Client: The target is a DNA-binding protein from Bradyrhizobium: MATEQAPANYLPRKKAGAYIGERVRGRPYSEITLIGWERDGRGPPVTRIGRDVVYFIPSIEKWMRDQEQSVPGRRQSASAA

The starting nanobody is: QVQLVESGGGLVQAGDSLRVSCAGSGFTVGLNPVGWFRQAPGKEREFVASINLFGRIKYADSVRGRFTISRDNAESMMYLQMNSLKPEDTAVYYCAALVPRGRTGNIANYEDYWGQGTQVTVSS

A model of the two together, with the target as the first chain:
């Protein structure tokens, strides 16, 4: 019964795609998109619980902020000013 | 291995247009943060334009309205269309990409890759 749901603050892949897509572009990303992101090392961190893949919501949110702010080639030592 | 190669630079007159190109290999241009920078002699390299994973485009204030960044994911190409060129746009233009290492998705683990640059010279 309760084992069919992701743990608190976690989303299964389909719901993670919806969570991200609604906040970024107003419509869901597909599971295929998230699988591709995971394969290529550019998606949110995944958590594996047994055979299930779930996403921790705070990690999704950090990942989205990081992606929105990402720019190649910026100096990383701005704090040294 | 990740490589970036710029092309299309040259000498043009003030007011002209020019398009520079960046060919990417070893990564997918449409799936990584990519961008253009420039460096004039004796100056620090400065940001020009970028596209991130979500397709968000940013421009430096000095080029907004005159330059357009774009990409062609099928050809693994990125472009910078430069219109209304001014002598102060004279610089070596570099393309750059921020590419993940490993499968964590943590942007702190991405690495910057740079091309060798293409010279753009705008005469008055």
């Amino acid at each position: 019964m309760a084992t069919e749901q992701a743990p608190a603050n976690y989303l299964p892949r389909k719901k993670a795609g919806a969570y991200i897509g609604e906040r970024v572009r107003g419509r869901p990303y597909s599971e295929i998109t998230l699988i591709g992101w995971e394969r290529d090392g550019r998606g949110p961190p995944v958590t594996r619980i047994g055979r299930d893949v779930v996403y921790f919501i705070p990690s999704i949110e950090k990942w989205m902020r990081d992606q929105e702010q990402s720019v190649p080639g910026r100096r990383q030592s701005a704090s040294a000013a | 291995q990740v490589q970036l190669v710029e092309s299309g630079g040259g000498l043009v007159q003030a007011g002209d247009s020019l398009r520079v190109s960046c060919a990417g290999s070893g990564f997918t241009v449409g799936l990584n943060p990519v961008g253009w920078f420039r460096q004039a002699p004796g100056k620090e390299r400065e940001f020009v334009a970028s596209i991130n994973l979500f397709g968000r485009i940013k421009y430096a204030d000095s080029v907004r309205g005159r330059f357009t960044i774009s990409r062609d994911n099928a050809e693994s190409m990125m472009y910078l269309q430069m219109n209304s060129l001014k002598p102060e746009d004279t610089a070596v233009y570099y393309c750059a990409a921020l590419v993940p290492r490993g499968r964590t998705g943590n942007i702190a683990n991405y690495e910057d890759y740079w091309g060798q640059g293409t010279q753009v010279t705008v005469s008055s």

Consultant: All structures and binding effects here are computed predictions, not measurements.

Client: Numbering each chain sequentially, what do N32D and D112N do?

Consultant: Predicted affinity increases, making this the working design. In CDR1, Asp32 turns a hydrogen bond with the target's Arg42 into a salt bridge. In CDR3, Asn112 keeps its hydrogen bond to the target's Gly73 backbone and adds one to Arg74's. Either change could be responsible.

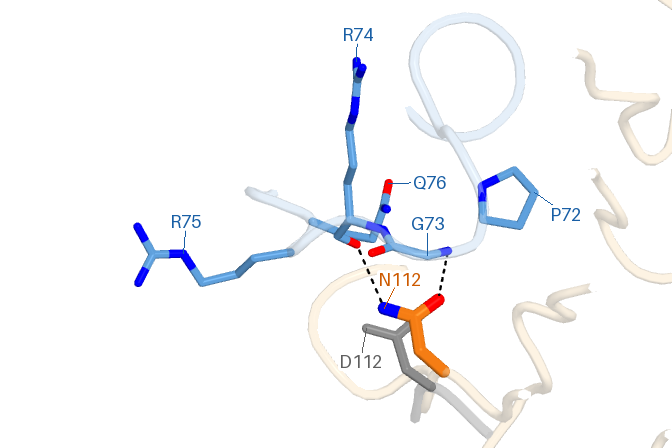
D112N beside the target's Gly73 and Arg74, with the old side chain gray, the new one orange and target residues blue. Each close-up shows one of several predicted models, with close polar atoms joined by dashes; the text goes by what most predictions agree on, which may be fewer bonds.

Client: What about L53I in CDR2?

Consultant: Predicted affinity is essentially unchanged, so Leu53 stays. Both side chains lie against the target's Trp37, Trp63 and Gln67, which seem to accept either hydrophobic shape.

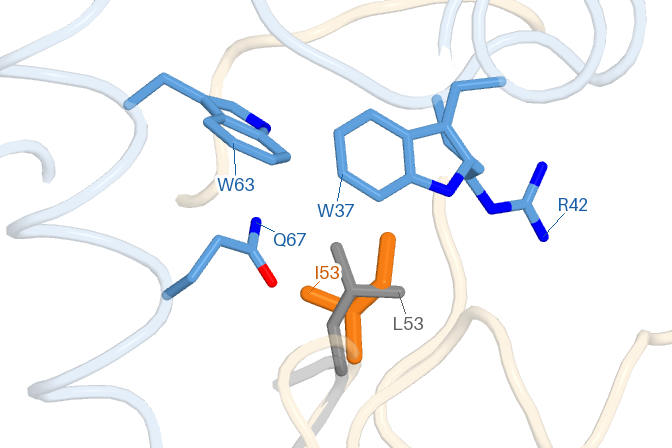
L53I with the target's Trp37, Trp63 and Gln67.

Client: And T28D with D32N?

Consultant: The pair decreases predicted affinity and is dropped. In CDR1, Thr28 hydrogen-bonds to the target's Arg42, whereas Asp28 finds no lasting partner. Asn32 also reduces the Arg42 salt bridge to a hydrogen bond. Moving the negative charge apparently fails to preserve that pairing.

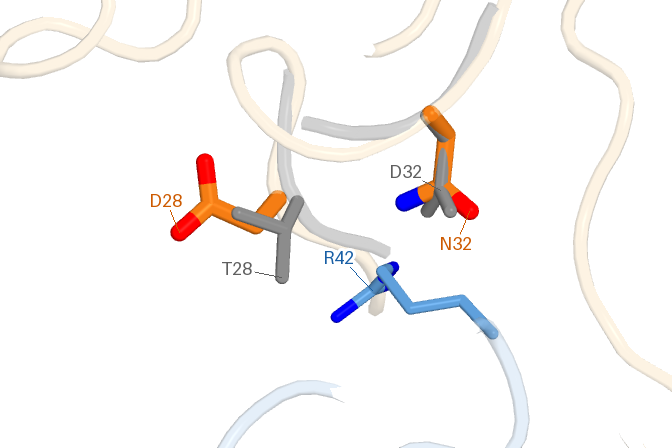
T28D and D32N around the target's Arg42.

Client: How does K58H fare in CDR2?

Consultant: Predicted affinity decreases. Lys58 hydrogen-bonds to the backbone of the target's Glu68, which the shorter histidine only grazes. Lysine's reach and charge may both matter, and it stays.

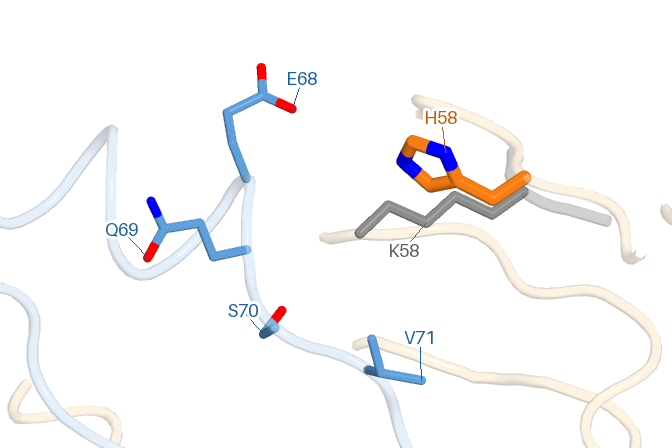
K58H near the target's Glu68 and Ser70.

Client: Suppose we combine G35Y and S50M?

Consultant: There is a large decrease in predicted affinity, and no reliable binding pose emerges. In the working design, Ser50 of CDR2 rests against the target's Pro72, and Gly35 of CDR1 just brushes it. Larger side chains may crowd out the proline.

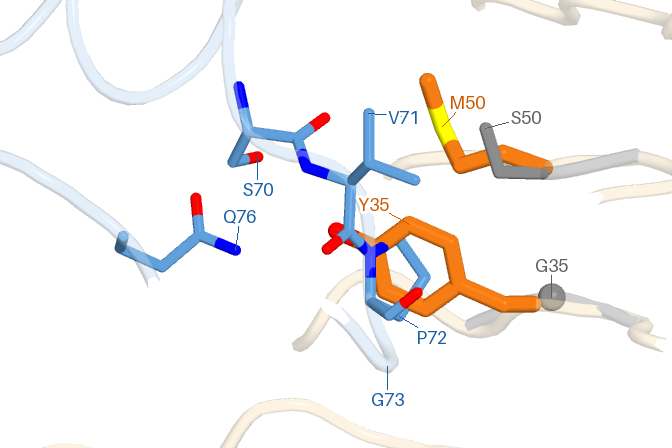
G35Y and S50M, overlaid on the earlier pose, near the target's Pro72.

Client: What does K58Y give?

Consultant: Predicted affinity decreases sharply, so Lys58 remains. Tyrosine keeps the hydrogen bond to the target's Glu68 backbone and adds one to its side chain, so these contacts don't explain the result. Like histidine, though, it may miss lysine's positive charge beside that glutamate.

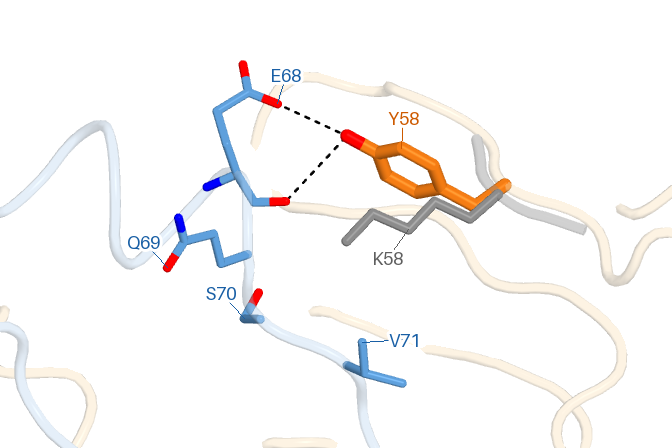
K58Y beside the target's Glu68 and Ser70.

Client: And N52H together with L98N?

Consultant: They greatly decrease predicted affinity, leaving the pose uncertain. The binder's Asn52, which we keep along with Leu98, hydrogen-bonds to the target's Glu68 and the backbone of Gln67. Leu98 covers the target's Pro72 and Gln76. A bulkier ring or lost hydrophobic cover could be to blame.

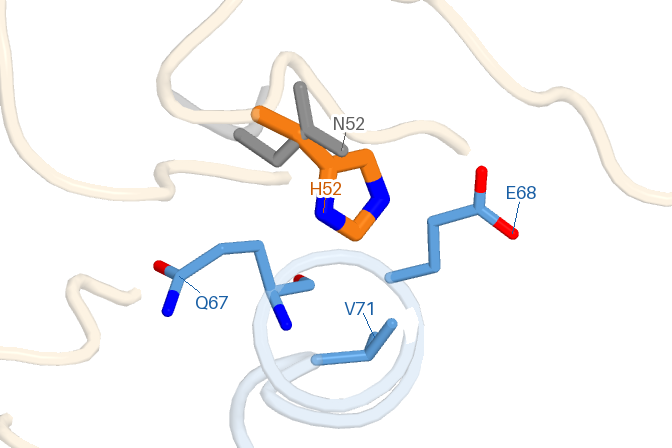
N52H with the target's Gln67, Glu68 and Val71.

Client: What happens with T28I?

Consultant: Predicted affinity increases, and Ile28 joins the working design. It trades threonine's hydrogen bond to the target's Arg42 for packing against Asp40 and Arg42, while the binder's Leu31 gains contact with the target's Trp37 and Asp40. Even charged residues have carbon stems, and covering them seems worth more here than that bond.

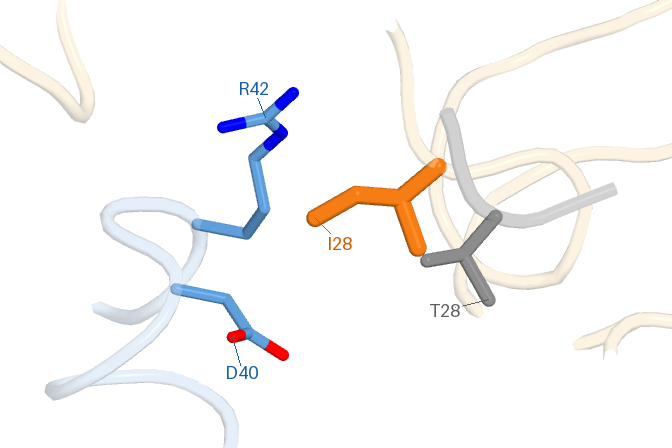
T28I against the target's Asp40 and Arg42.

Client: How about F54W in CDR2?

Consultant: The step brings a steep decrease in predicted affinity, so Phe54 stays. It sits in a largely hydrophobic pocket formed by the target's Ile20, Val24, Tyr29, Trp37, Trp63, Met64 and Gln67. Tryptophan gains a hydrogen bond to Glu68 but loses Ile20, Tyr29 and Trp37, suggesting it is too large to settle as deeply.

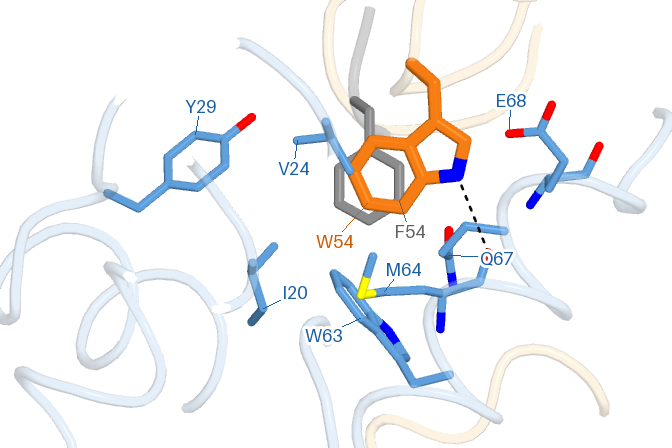
F54W among the target's Ile20, Val24, Tyr29, Trp63 and Glu68.

Client: And L53I paired with G105S?

Consultant: Predicted affinity increases, and both changes carry forward. In CDR3, Gly105 hardly meets the target, but serine hydrogen-bonds to the target's Gly43 backbone and nestles against Pro44 and Pro45. The binder's Ile53 keeps the target's Trp37 and Trp63, exchanging Arg42 for Gln67. L53I alone was neutral in an earlier design, so serine is the likelier contributor, though it is never tested alone.

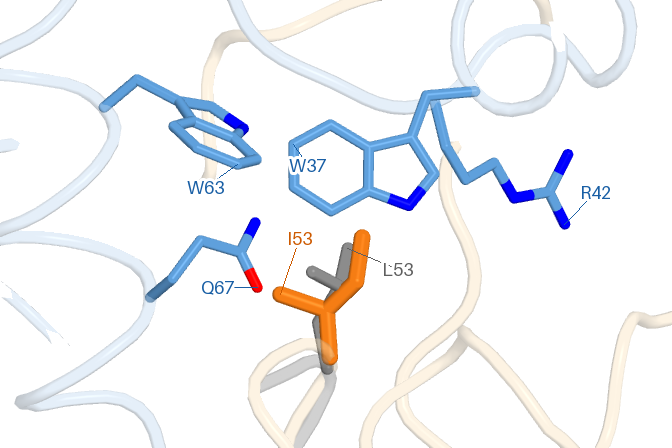
L53I among the target's Trp37, Arg42, Trp63 and Gln67.

Client: What comes of F54S with P100L?

Consultant: Predicted affinity decreases heavily, with no dependable pose, and both are discarded. Serine is probably too small and polar to fill the pocket Phe54 occupies. Replacing Pro100, which leans on the target's Arg42, could also loosen CDR3.

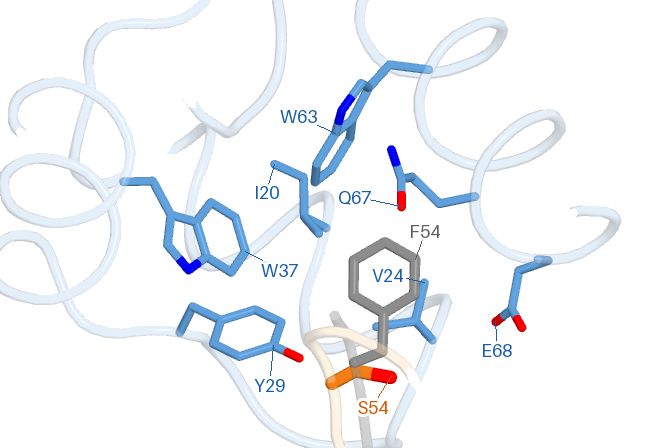
F54S, overlaid on the earlier pose, near the target's Val24, Tyr29 and Trp63.

Client: And I107H in CDR3?

Consultant: It causes a large decrease in predicted affinity. Ile107 fits against the target's Asp66, Ser70, Gln76 and Ala78, while histidine holds no stable contact. Despite those mostly polar neighbors, a branched hydrophobic side chain appears to suit the site, and we keep it.

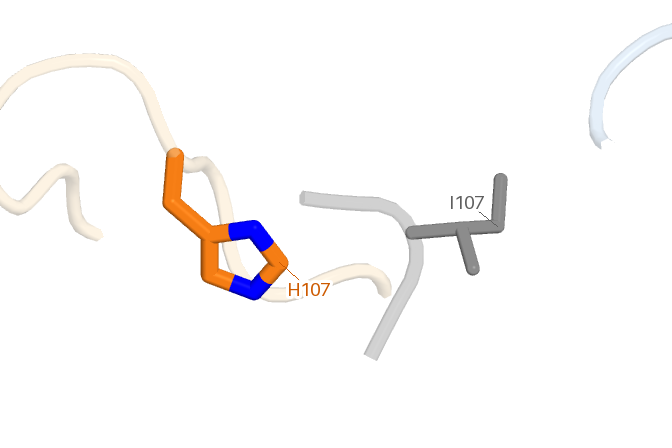
I107H, with the old binder overlaid on the new pose and no target residue close enough to draw.

Client: What does P100K do?

Consultant: Predicted affinity decreases markedly, so Pro100 stays. Lysine still touches the target's Arg42 and adds Gly41, but places a positive charge close to the arginine. Repulsion is plausible, as is the loss of proline's rigidity, which P100L also removes.

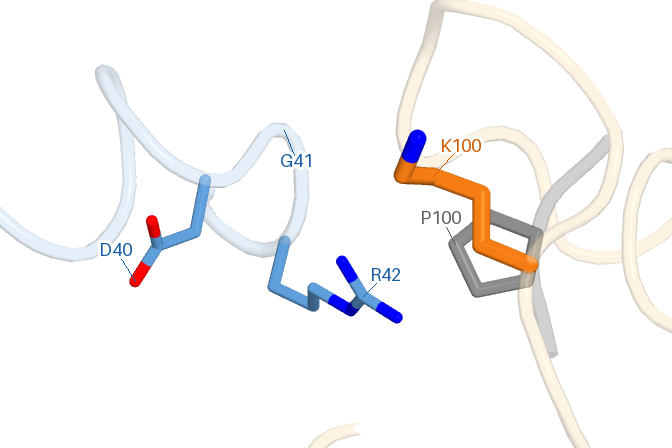
P100K near the target's Gly41 and Arg42.

Client: How do L31E and I107Q fare?

Consultant: Together they decrease predicted affinity substantially, and neither is kept. In CDR1, Leu31 contacts the target's Trp37, Asp40 and Arg42, whereas glutamate only skims Trp37 and Arg42. The binder's Gln107, like histidine there, finds no steady partner. Both changes replace hydrophobic packing with polar groups, so either may be costly.

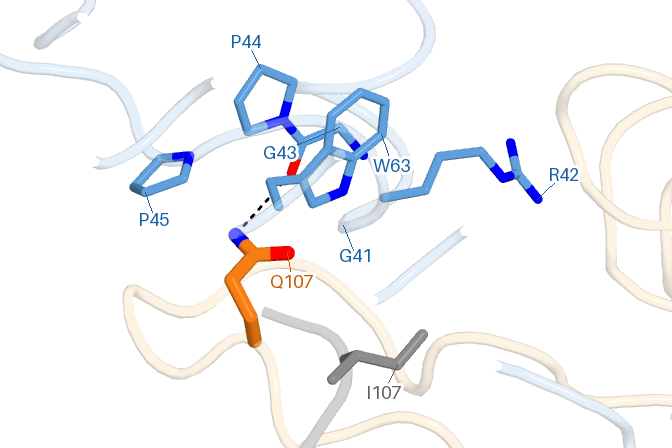
I107Q, with the old binder overlaid on the new pose, near the target's Arg42, Pro44 and Trp63.

Client: What about L31R with V34D?

Consultant: Again predicted affinity decreases greatly, and the model finds no convincing pose. The binder's Arg31 would bring like charge toward the target's Arg42. Its Val34 scarcely reaches the target's Pro72, so aspartate might instead disturb the nanobody's own fold. We retain neither.

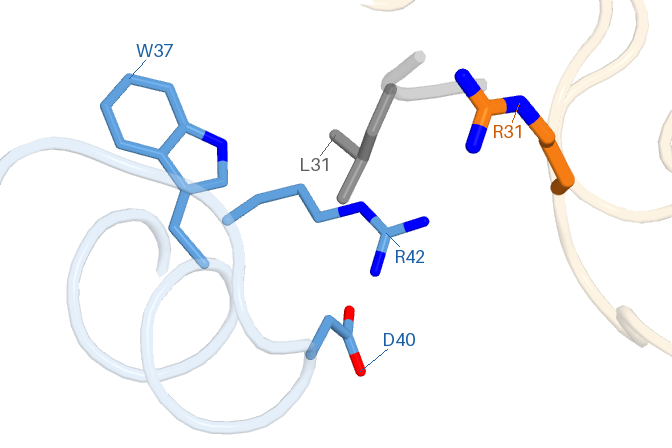
L31R, overlaid on the earlier pose, by the target's Trp37, Asp40 and Arg42.

Client: And L31W with S50R?

Consultant: The decrease in predicted affinity is large, with no trustworthy pose, so both are left out. Tryptophan may overfill Leu31's space beside the target's Trp37, and arginine may not fit where Ser50 meets the target's Pro72. The step cannot separate the two.

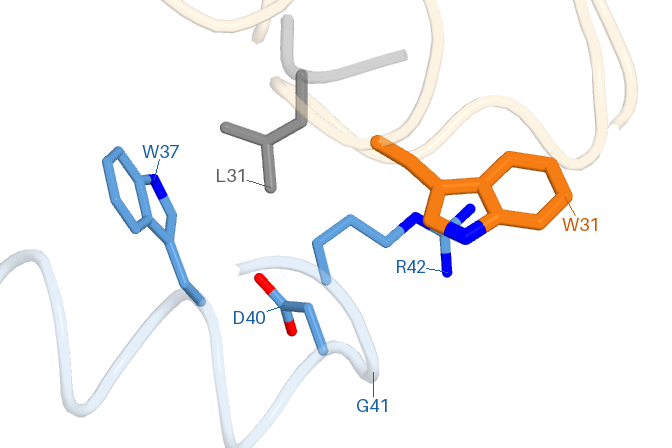
L31W, overlaid on the earlier pose, by the target's Trp37, Asp40 and Arg42.

Client: Which design is best overall?

Consultant: The working design with T28I, N32D, L53I, G105S and D112N has a confidently modelled interface and far higher predicted affinity than the start. Its sequence is: QVQLVESGGGLVQAGDSLRVSCAGSGFIVGLDPVGWFRQAPGKEREFVASINIFGRIKYADSVRGRFTISRDNAESMMYLQMNSLKPEDTAVYYCAALVPRGRTSNIANYENYWGQGTQVTVSS

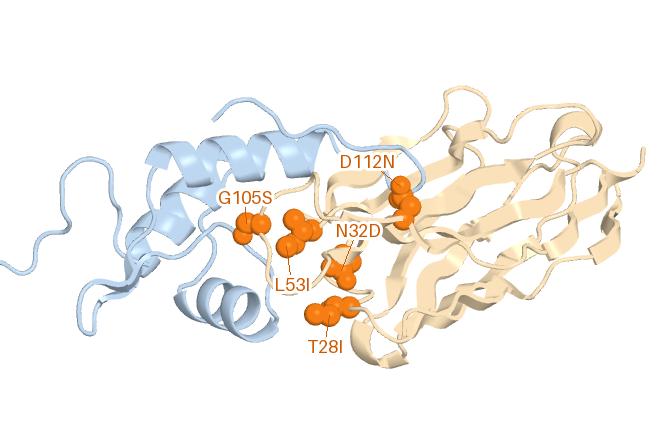
The final complex, with the target pale blue, the binder pale orange and the changed side chains as orange spheres.

Client: So what does this target want from a binder?

Consultant: The predictions favor Phe54 in the target's hydrophobic pocket, with leucine or isoleucine at binder position 53. Around the target's Arg42, they favor Asp32 for a salt bridge, and Ile28, Leu31 and Pro100 for packing. The binder's Asn52 and Lys58 supply hydrogen bonds around the target's Glu68, Ser105 and Asn112 bond to target backbone, and Ile107 and Leu98 add hydrophobic contact.

They disfavor tryptophan at 54, positive charge at 100, polar replacements at 107 and swapping out Lys58. Less certainly, since the changes come in pairs, they argue against charge or bulk at 31 and large side chains at 35 and 50, which face the target's Pro72.